Scientist: The target is a putative pre-16S rRNA nuclease from Aerophobetes bacterium, possibly just one domain of it: MTILCLDVGDKRIGVAVSDPSESIAQGIEQISRDKHPDKGIGRIKELIHTYKTGKLVVGQPLGLRGEKGTQAQKVEKFVNYLRSQINIPIILIDETLSTAAAEKILREAKLTLSKRKKVKDKLAAAIILEDYLEWQRSEIRNSAGKLDSP

The starting design is a 70-residue minibinder: QRDDEAIRAFRRAVQLFERHGGREAYELAEKFSEFLKEFENSPGSDGRRFRYYVQLALILVDVYREEDEQ

Here is the predicted structure of the unmutated complex.
């Protein structure tokens, strides 16, 4: 089963997916929420089905002390509604570092503003998922080591 | 140690930019080729930044393919 990752914005949702072995992230889509009466939920359900997704990861823009600003609250409301619509686990993660990395890479590549707009949401979702997969691999490695028994 | 596969994917994306044509795609190909050379010549470098650039390159391949279909 795959992991699907969402970078939820007001107008667009960036989407990335893992391979079935959960090793590699790939940015796949930018959903236009304004083109959908359900603000993109139907398309997310299609992607979950198409990619046989078993877990959804959603980035949340938290503050330095974990506080929820306006955008984080909007994301949480969207996720709460998603939970009523799908039966797979949804994990919220702090996207602050991953989003910053995406912006830095776009500047370093010296893309035009037009190109940046076309790729930003997919790239942010791909980086969020890449970092989650790396964290998950690190956790599996630590859990397999039984050196820290209580 | 999937760095070799990531390097091959990145190099293929650069070649597609060169064949796509147009000034912007060609300039991206040059920039990414220089980045790949710097990464390959830096033993022990952080692969995370390189993997992020691979993600960008693959997305841009799709963007340019969509533009050609328009």
């Amino acid at each position: 089963m795959t992991i699907l990752c969402l970078d939820v914005g007001d107008k667009r949702i960036g989407v990335a997916v893992s391979d079935p072995s959960e090793s590699i992230a790939q940015g796949i889509e930018q959903i236009s929420r304004d083109k959908h009466p359900d603000k993109g939920i139907g398309r997310i359900k299609e992607l979950i089905h198409t990619y046989k997704t078993g877990k959804l990861v959603v980035g949340q823009p938290l503050g330095l002390r974990g506080e929820k600003g306006t955008q984080a609250q909007k994301v949480e409301k969207f996720v709460n509604y998603l939970r009523s619509q799908i039966n797979i686990p949804i994990i919220l993660i702090d996207e602050t570092l991953s989003t910053a990395a995406a912006e830095k890479i776009l500047r370093e590549a010296k893309l035009t503003l037009s190109k940046r707009k076309k790729v930003k949401d997919k790239l942010a979702a791909a980086i969020i998922l890449e970092d989650y997969l790396e964290w998950q691999r690190s956790e599996i490695r630590n859990s397999a080591g039984k050196l820290d028994s209580p | 140690q999937r760095d070799d596969e990531a390097i091959r994917a990145f190099r293929r994306a650069v070649q597609l930019f060169e064949r796509h044509g147009g000034r912007e795609a060609y300039e991206l190909a040059e920039k990414f080729s220089e980045f790949l050379k710097e990464f390959e010549n830096s033993p022990g470098s952080d692969g995370r930044r390189f993997r992020y650039y691979v993600q960008l390159a693959l997305i841009l391949v799709d963007v340019y393919r969509e533009e050609d279909e328009q």

How does it sit?

Colleague: Mostly on its third helix. Binder Y52, L56, I59 and L60 cover a largely nonpolar target surface that includes I105, L111, V119, L123 and I127, helped by L28 from helix 2. Around the edge, binder E24 and E67 pair with target K115, R49 with target E108, and R51 with target E130. Every structure and binding outcome here comes from computation, not experiment.

Scientist: The first trial makes E24→I and E67→I. Both glutamates form salt bridges with target K115, and E67 also with K118. What happens?

Colleague: Computed binding goes down sharply. I24 has no stable contact, and I67 only grazes K118. Isoleucine cannot balance those lysines' charges, which probably outweighs a new salt bridge from binder R48 to target D131. The starting design remains the template, our best so far.

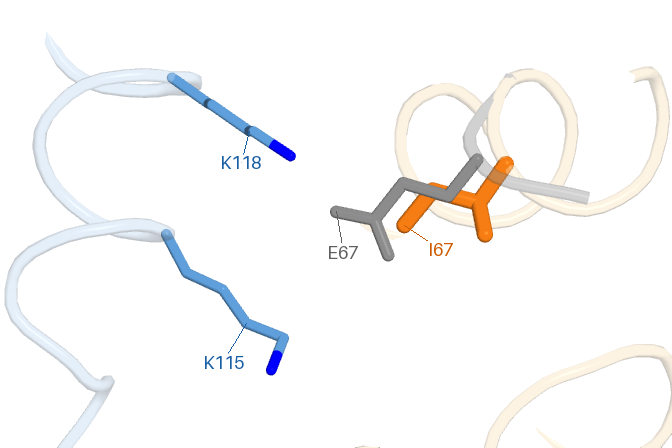
E67→I near target K115 and K118, with the old side chain gray, the new one orange and target residues blue. Dashes in these pictures mark polar contacts in a single prediction; the text counts only contacts that most of the models share.

Scientist: Next are Y52→L and V63→A. The tyrosine packs against target A101, I105, I127 and D131 and hydrogen-bonds to D131; the valine rests on target K115.

Colleague: That ranks worse. L52 keeps only I105 and I127, and A63 just brushes K118. Both smaller side chains seem to leave surface uncovered, and leucine has no hydroxyl to offer D131.

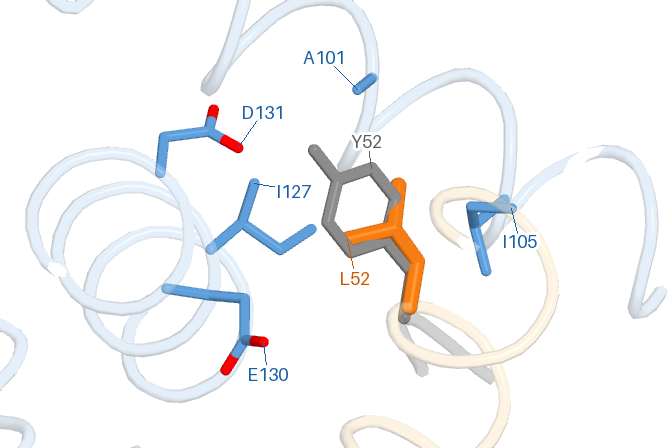
Y52→L with target A101, I105, I127, E130 and D131.

Scientist: What about Y53→R with I59→L? Y53 lies on target I105 and hydrogen-bonds to E108, while I59 contacts target V119, K122 and L123.

Colleague: The pair is expected to enhance affinity and becomes the template. R53 stays on I105 and forms a salt bridge with E108, and L59 adds target G27. Binder E24 also gains a hydrogen bond to the backbone of target T112. Charge pairing, closer fit or both could be responsible.

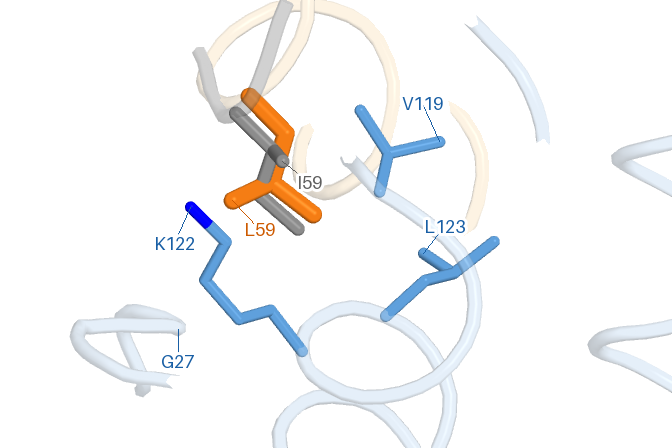
I59→L with target G27, V119, K122 and L123.

Scientist: Now Y52→D and L56→M. Y52 spans target A101 to D131, and L56 sits on target I105 and L123.

Colleague: This ranks lower. M56 reaches further, adding target L106 and A109, but D52 touches only I105. Replacing a broad ring with a short acid near target D131 is the likelier problem.

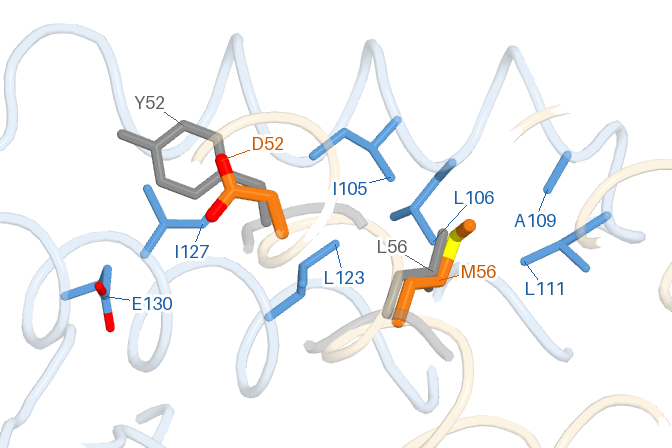
Y52→D and L56→M with target I105, L106, A109, L123 and I127.

Scientist: And R48→K with R51→Q? R48 grazes target D131, and R51 has salt bridges to target E130 and E134.

Colleague: The ranking is essentially unchanged, so the template stays. K48 still grazes D131, and Q51 packs on E130 without the salt bridges. Those edge pairings appear dispensable, perhaps because water competes for them.

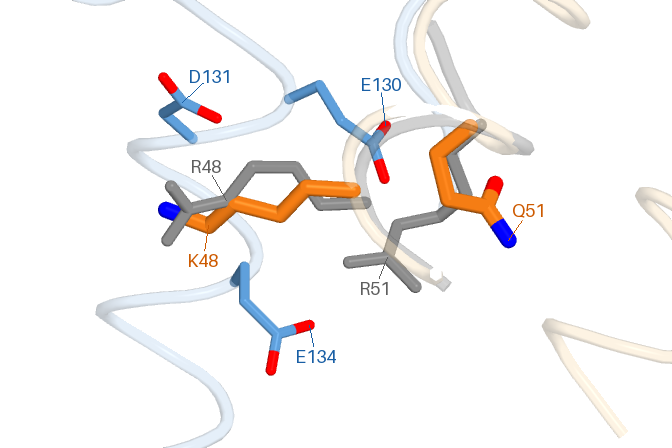
R48→K and R51→Q with target E130, D131 and E134.

Scientist: Then come E24→T and L59→H. E24 engages target K115 and the T112 backbone; L59 lies against target G27, V119, K122 and L123.

Colleague: It ranks far worse, and no reliable binding arrangement emerges. With no contacts to read, I can only suggest that losing the acid, or putting a polar ring against nonpolar residues, is costly.

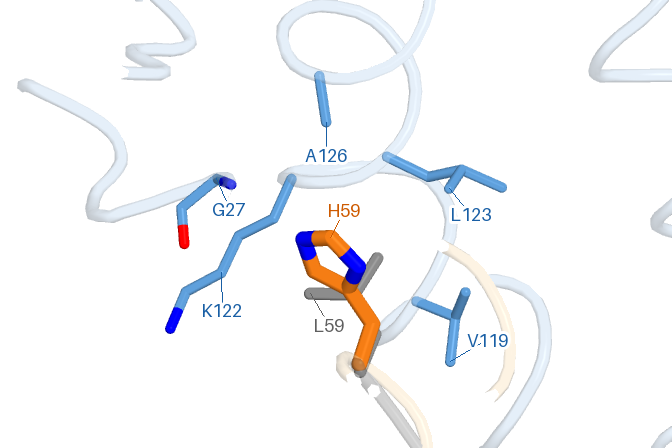
L59→H with target G27, V119, K122, L123 and A126.

Scientist: How do R2→H and V63→L fare? R2, on helix 1, touches target S23, pairs with E130 and E134, and sits near the like charge of R137. V63 contacts target K115 and K118.

Colleague: Computed binding holds about level, and neither is kept. H2 touches only R137, while L63 contacts the same lysines. R2's salt bridges seem to add little overall, possibly offset by repulsion from R137.

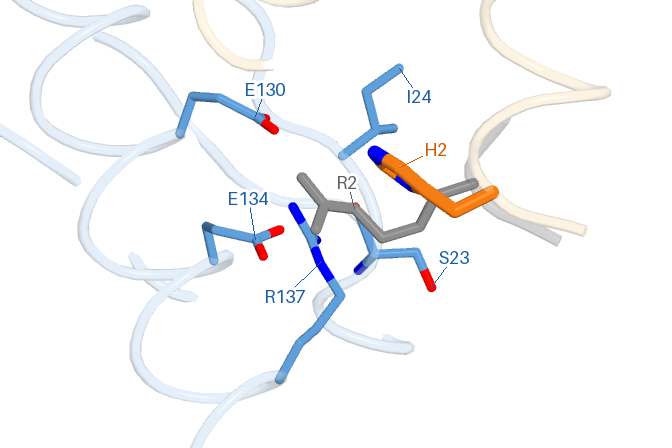
R2→H with target S23, E130, E134 and R137.

Scientist: Take E24→W with L59→M, replacing the glutamate at target T112 and K115 and the leucine that reaches target G27.

Colleague: That is expected to reduce affinity greatly. W24 finds no lasting contact, M59 loses G27, and binder L28 slips off target L111. I suspect the missing glutamate most, since methionine keeps the other contacts at 59.

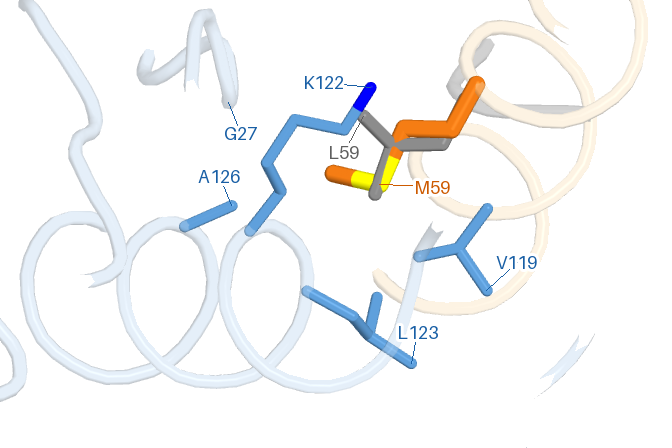
L59→M with target G27, V119, K122, L123 and A126.

Scientist: What of L28→F and R48→M? L28 packs against target A109 and L111, and R48 is only lightly on target D131.

Colleague: The design ranks much lower. F28 keeps the same partners and M48 touches target E130, D131 and E134, so the contacts explain little. Binder E24 does lose its bond to target T112, perhaps because the bulkier ring shifts helix 2.

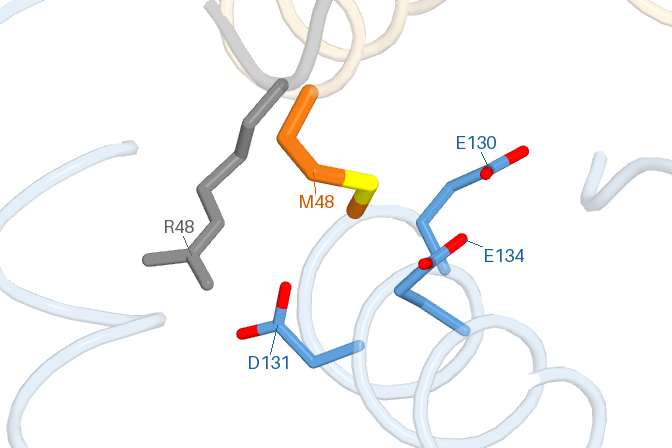
R48→M with target E130, D131 and E134.

Scientist: Next, L59→I restores the original residue at the site by target G27, and L60→Y replaces a leucine resting on target L111.

Colleague: Computed binding drops steeply. Y60 adds target V119, but I59 loses G27, and binder E24 and R2 lose their bonds to the target backbone. Isoleucine was tolerated at the start, so crowding by the tyrosine is a plausible cause.

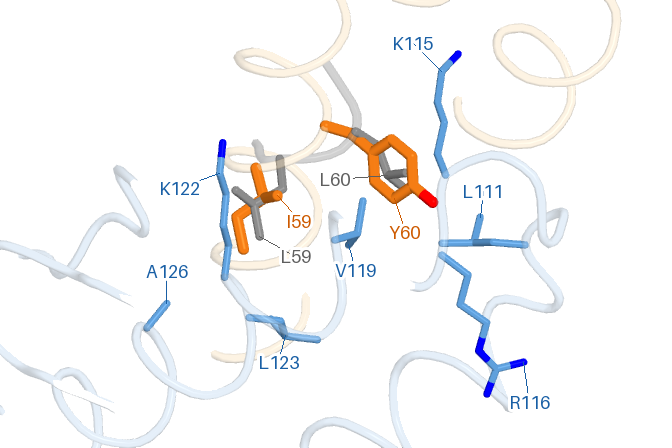
L59→I and L60→Y with target L111, V119, K122 and L123.

Scientist: And F35→R with R48→N? They make only glancing contact, with target E108 and D131 respectively.

Colleague: That ranks far lower. Neither new residue holds a contact, and binder R2 loses target S23 and its salt bridge to E130. Such small losses hardly explain the drop; F35 may help support the binder's own fold.

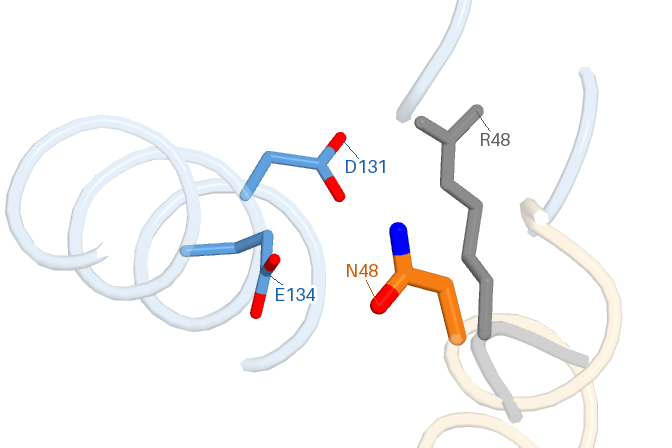
R48→N with target D131 and E134.

Scientist: Now R53→W and Y64→F. R53 lies on target I105 and pairs with E108, and Y64 packs on target K115.

Colleague: It ranks about the same, leaving the template in place. W53 covers I105, E108 and A109, so extra packing may compensate for the salt bridge. F64 still meets K115, suggesting the hydroxyl is unnecessary.

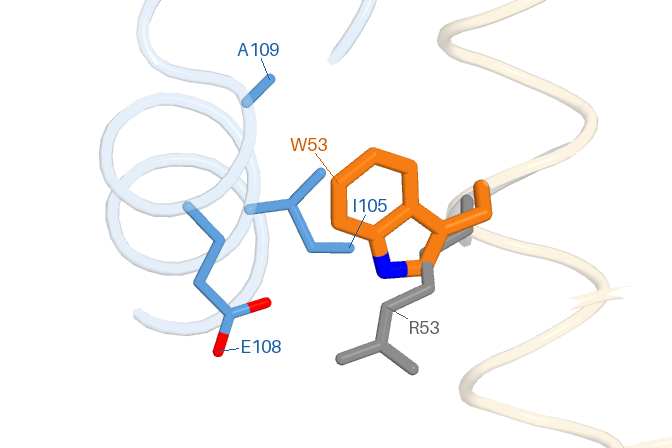
R53→W with target I105, E108 and A109.

Scientist: What about E27→R and L58→Q? Neither old residue has a steady contact with the target.

Colleague: Computed binding goes up, and both enter the template. R27 packs on target K110 and hydrogen-bonds to the backbone of A109 and K110, where a target helix ends. Arginine can donate hydrogen bonds to exposed carbonyls, as glutamate cannot. Q58 makes no steady contact, though an indirect contribution remains possible.

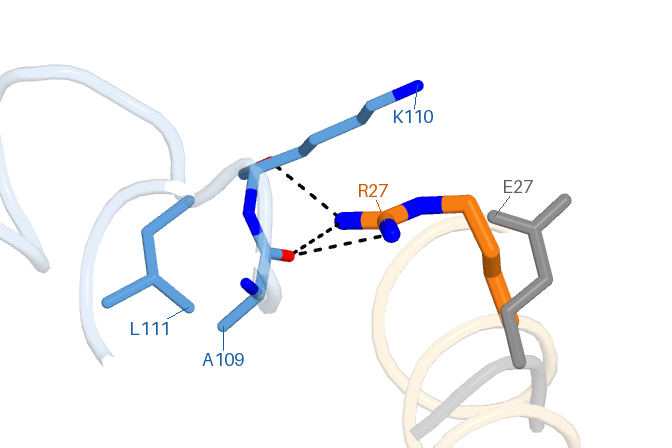
E27→R with target A109, K110 and L111.

Scientist: Then E24→D and L56→F. E24 holds target T112 and K115, and L56 nestles against target I105, V119 and L123.

Colleague: This ranks far worse, with no dependable model of the complex. Aspartate keeps the charge but may fall short of its partners, and phenylalanine may overfill the leucine's site.

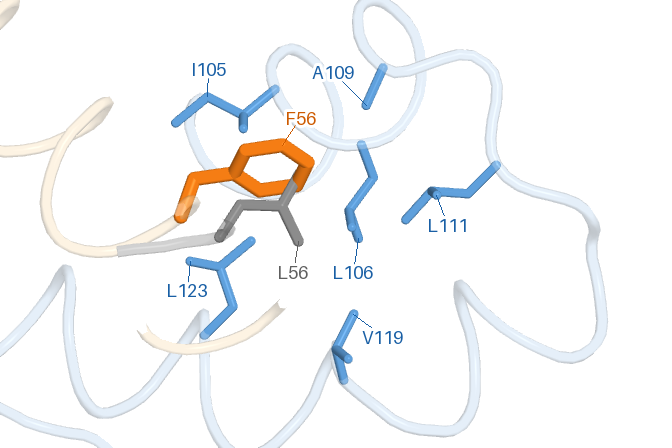
L56→F with target I105, V119 and L123.

Scientist: Suppose E24→D, at that same site, comes instead with F35→K, where the phenylalanine now packs on target E108?

Colleague: Computed binding again falls a long way, and the placement is uncertain. Every substitution of E24 has come with a large drop, suggesting that both length and charge matter, though none was made alone. Losing the ring at 35 could also contribute.

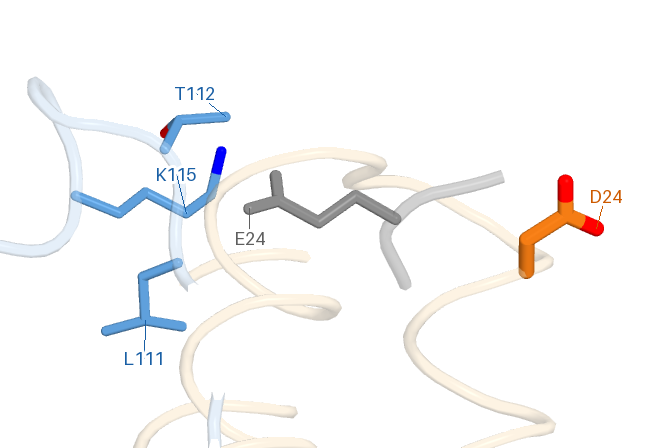
E24→D, with the variant laid onto the earlier design's pose, near target L111, T112 and K115.

Scientist: How about F10→M and Q55→L? F10 has no stable target contact. Q55 packs on target A126 and hydrogen-bonds to E130 and the A25 backbone.

Colleague: The pair ranks higher and becomes the template. L55 gives up the hydrogen bonds but packs against target A25, A126, I127 and E130, which suggests this spot prefers nonpolar coverage. M10 stays out of contact, and its share cannot be separated.

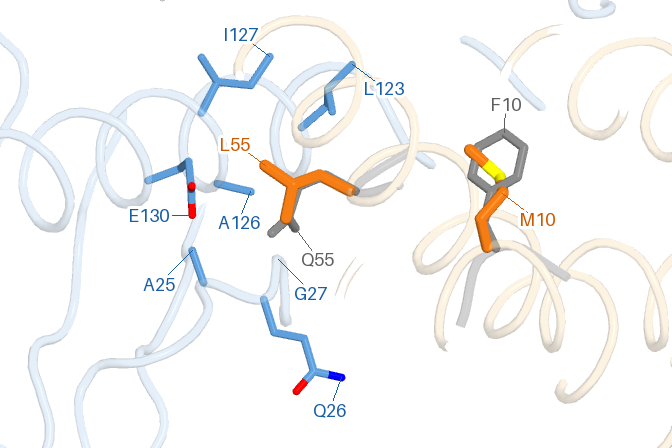
Q55→L and F10→M, with target A25, A126, I127 and E130.

Scientist: And F35→Y with L55→D? F35 rests on target E108, and L55 on the patch around target A126 and I127.

Colleague: They are expected to reduce affinity severely, and no credible pose is found. Aspartate would put a charge against nonpolar residues and near target E130, a likely penalty, although the added hydroxyl at 35 may hurt too.

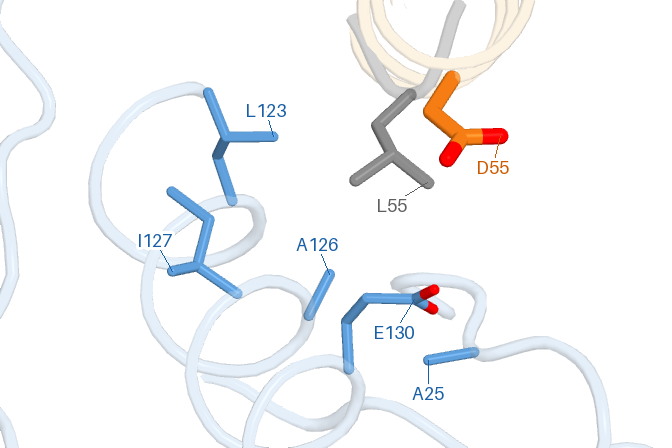
L55→D with target A25, L123, A126, I127 and E130.

Scientist: Which design comes out best overall?

Colleague: The template carrying F10→M, E27→R, Y53→R, Q55→L, L58→Q and I59→L. It ranks far better than the start, and its interface is predicted with confidence.

Its sequence is: QRDDEAIRAMRRAVQLFERHGGREAYRLAEKFSEFLKEFENSPGSDGRRFRYRVLLAQLLVDVYREEDEQ

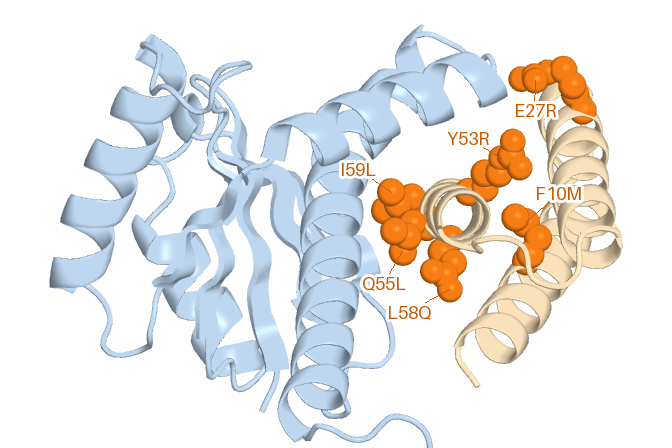
The final complex, with the target pale blue, the binder pale orange and side chains that differ from the start as orange spheres.

Scientist: So what does this target want from a binder?

Colleague: The predictions favor a nonpolar stripe on helix 3, with leucines at binder positions 55, 56, 59 and 60 covering target I105, L111, V119, L123 and I127, and Y52 reaching target D131. On helix 2, they favor glutamate at 24 for target K115 and T112, arginine at 27 for the backbone of target A109 and K110, and keeping L28 and F35. Binder E67 supplies another acid for target K115. Position 53 accepts arginine or tryptophan, and positions 2, 51, 63 and 64 allow some variation.

They disfavor replacing E24 or F35, shrinking Y52, putting aspartate at 55 or histidine at 59, and fitting aromatic rings at 28, 56 or 60. Since the substitutions all came in pairs, each single-position preference is an inference.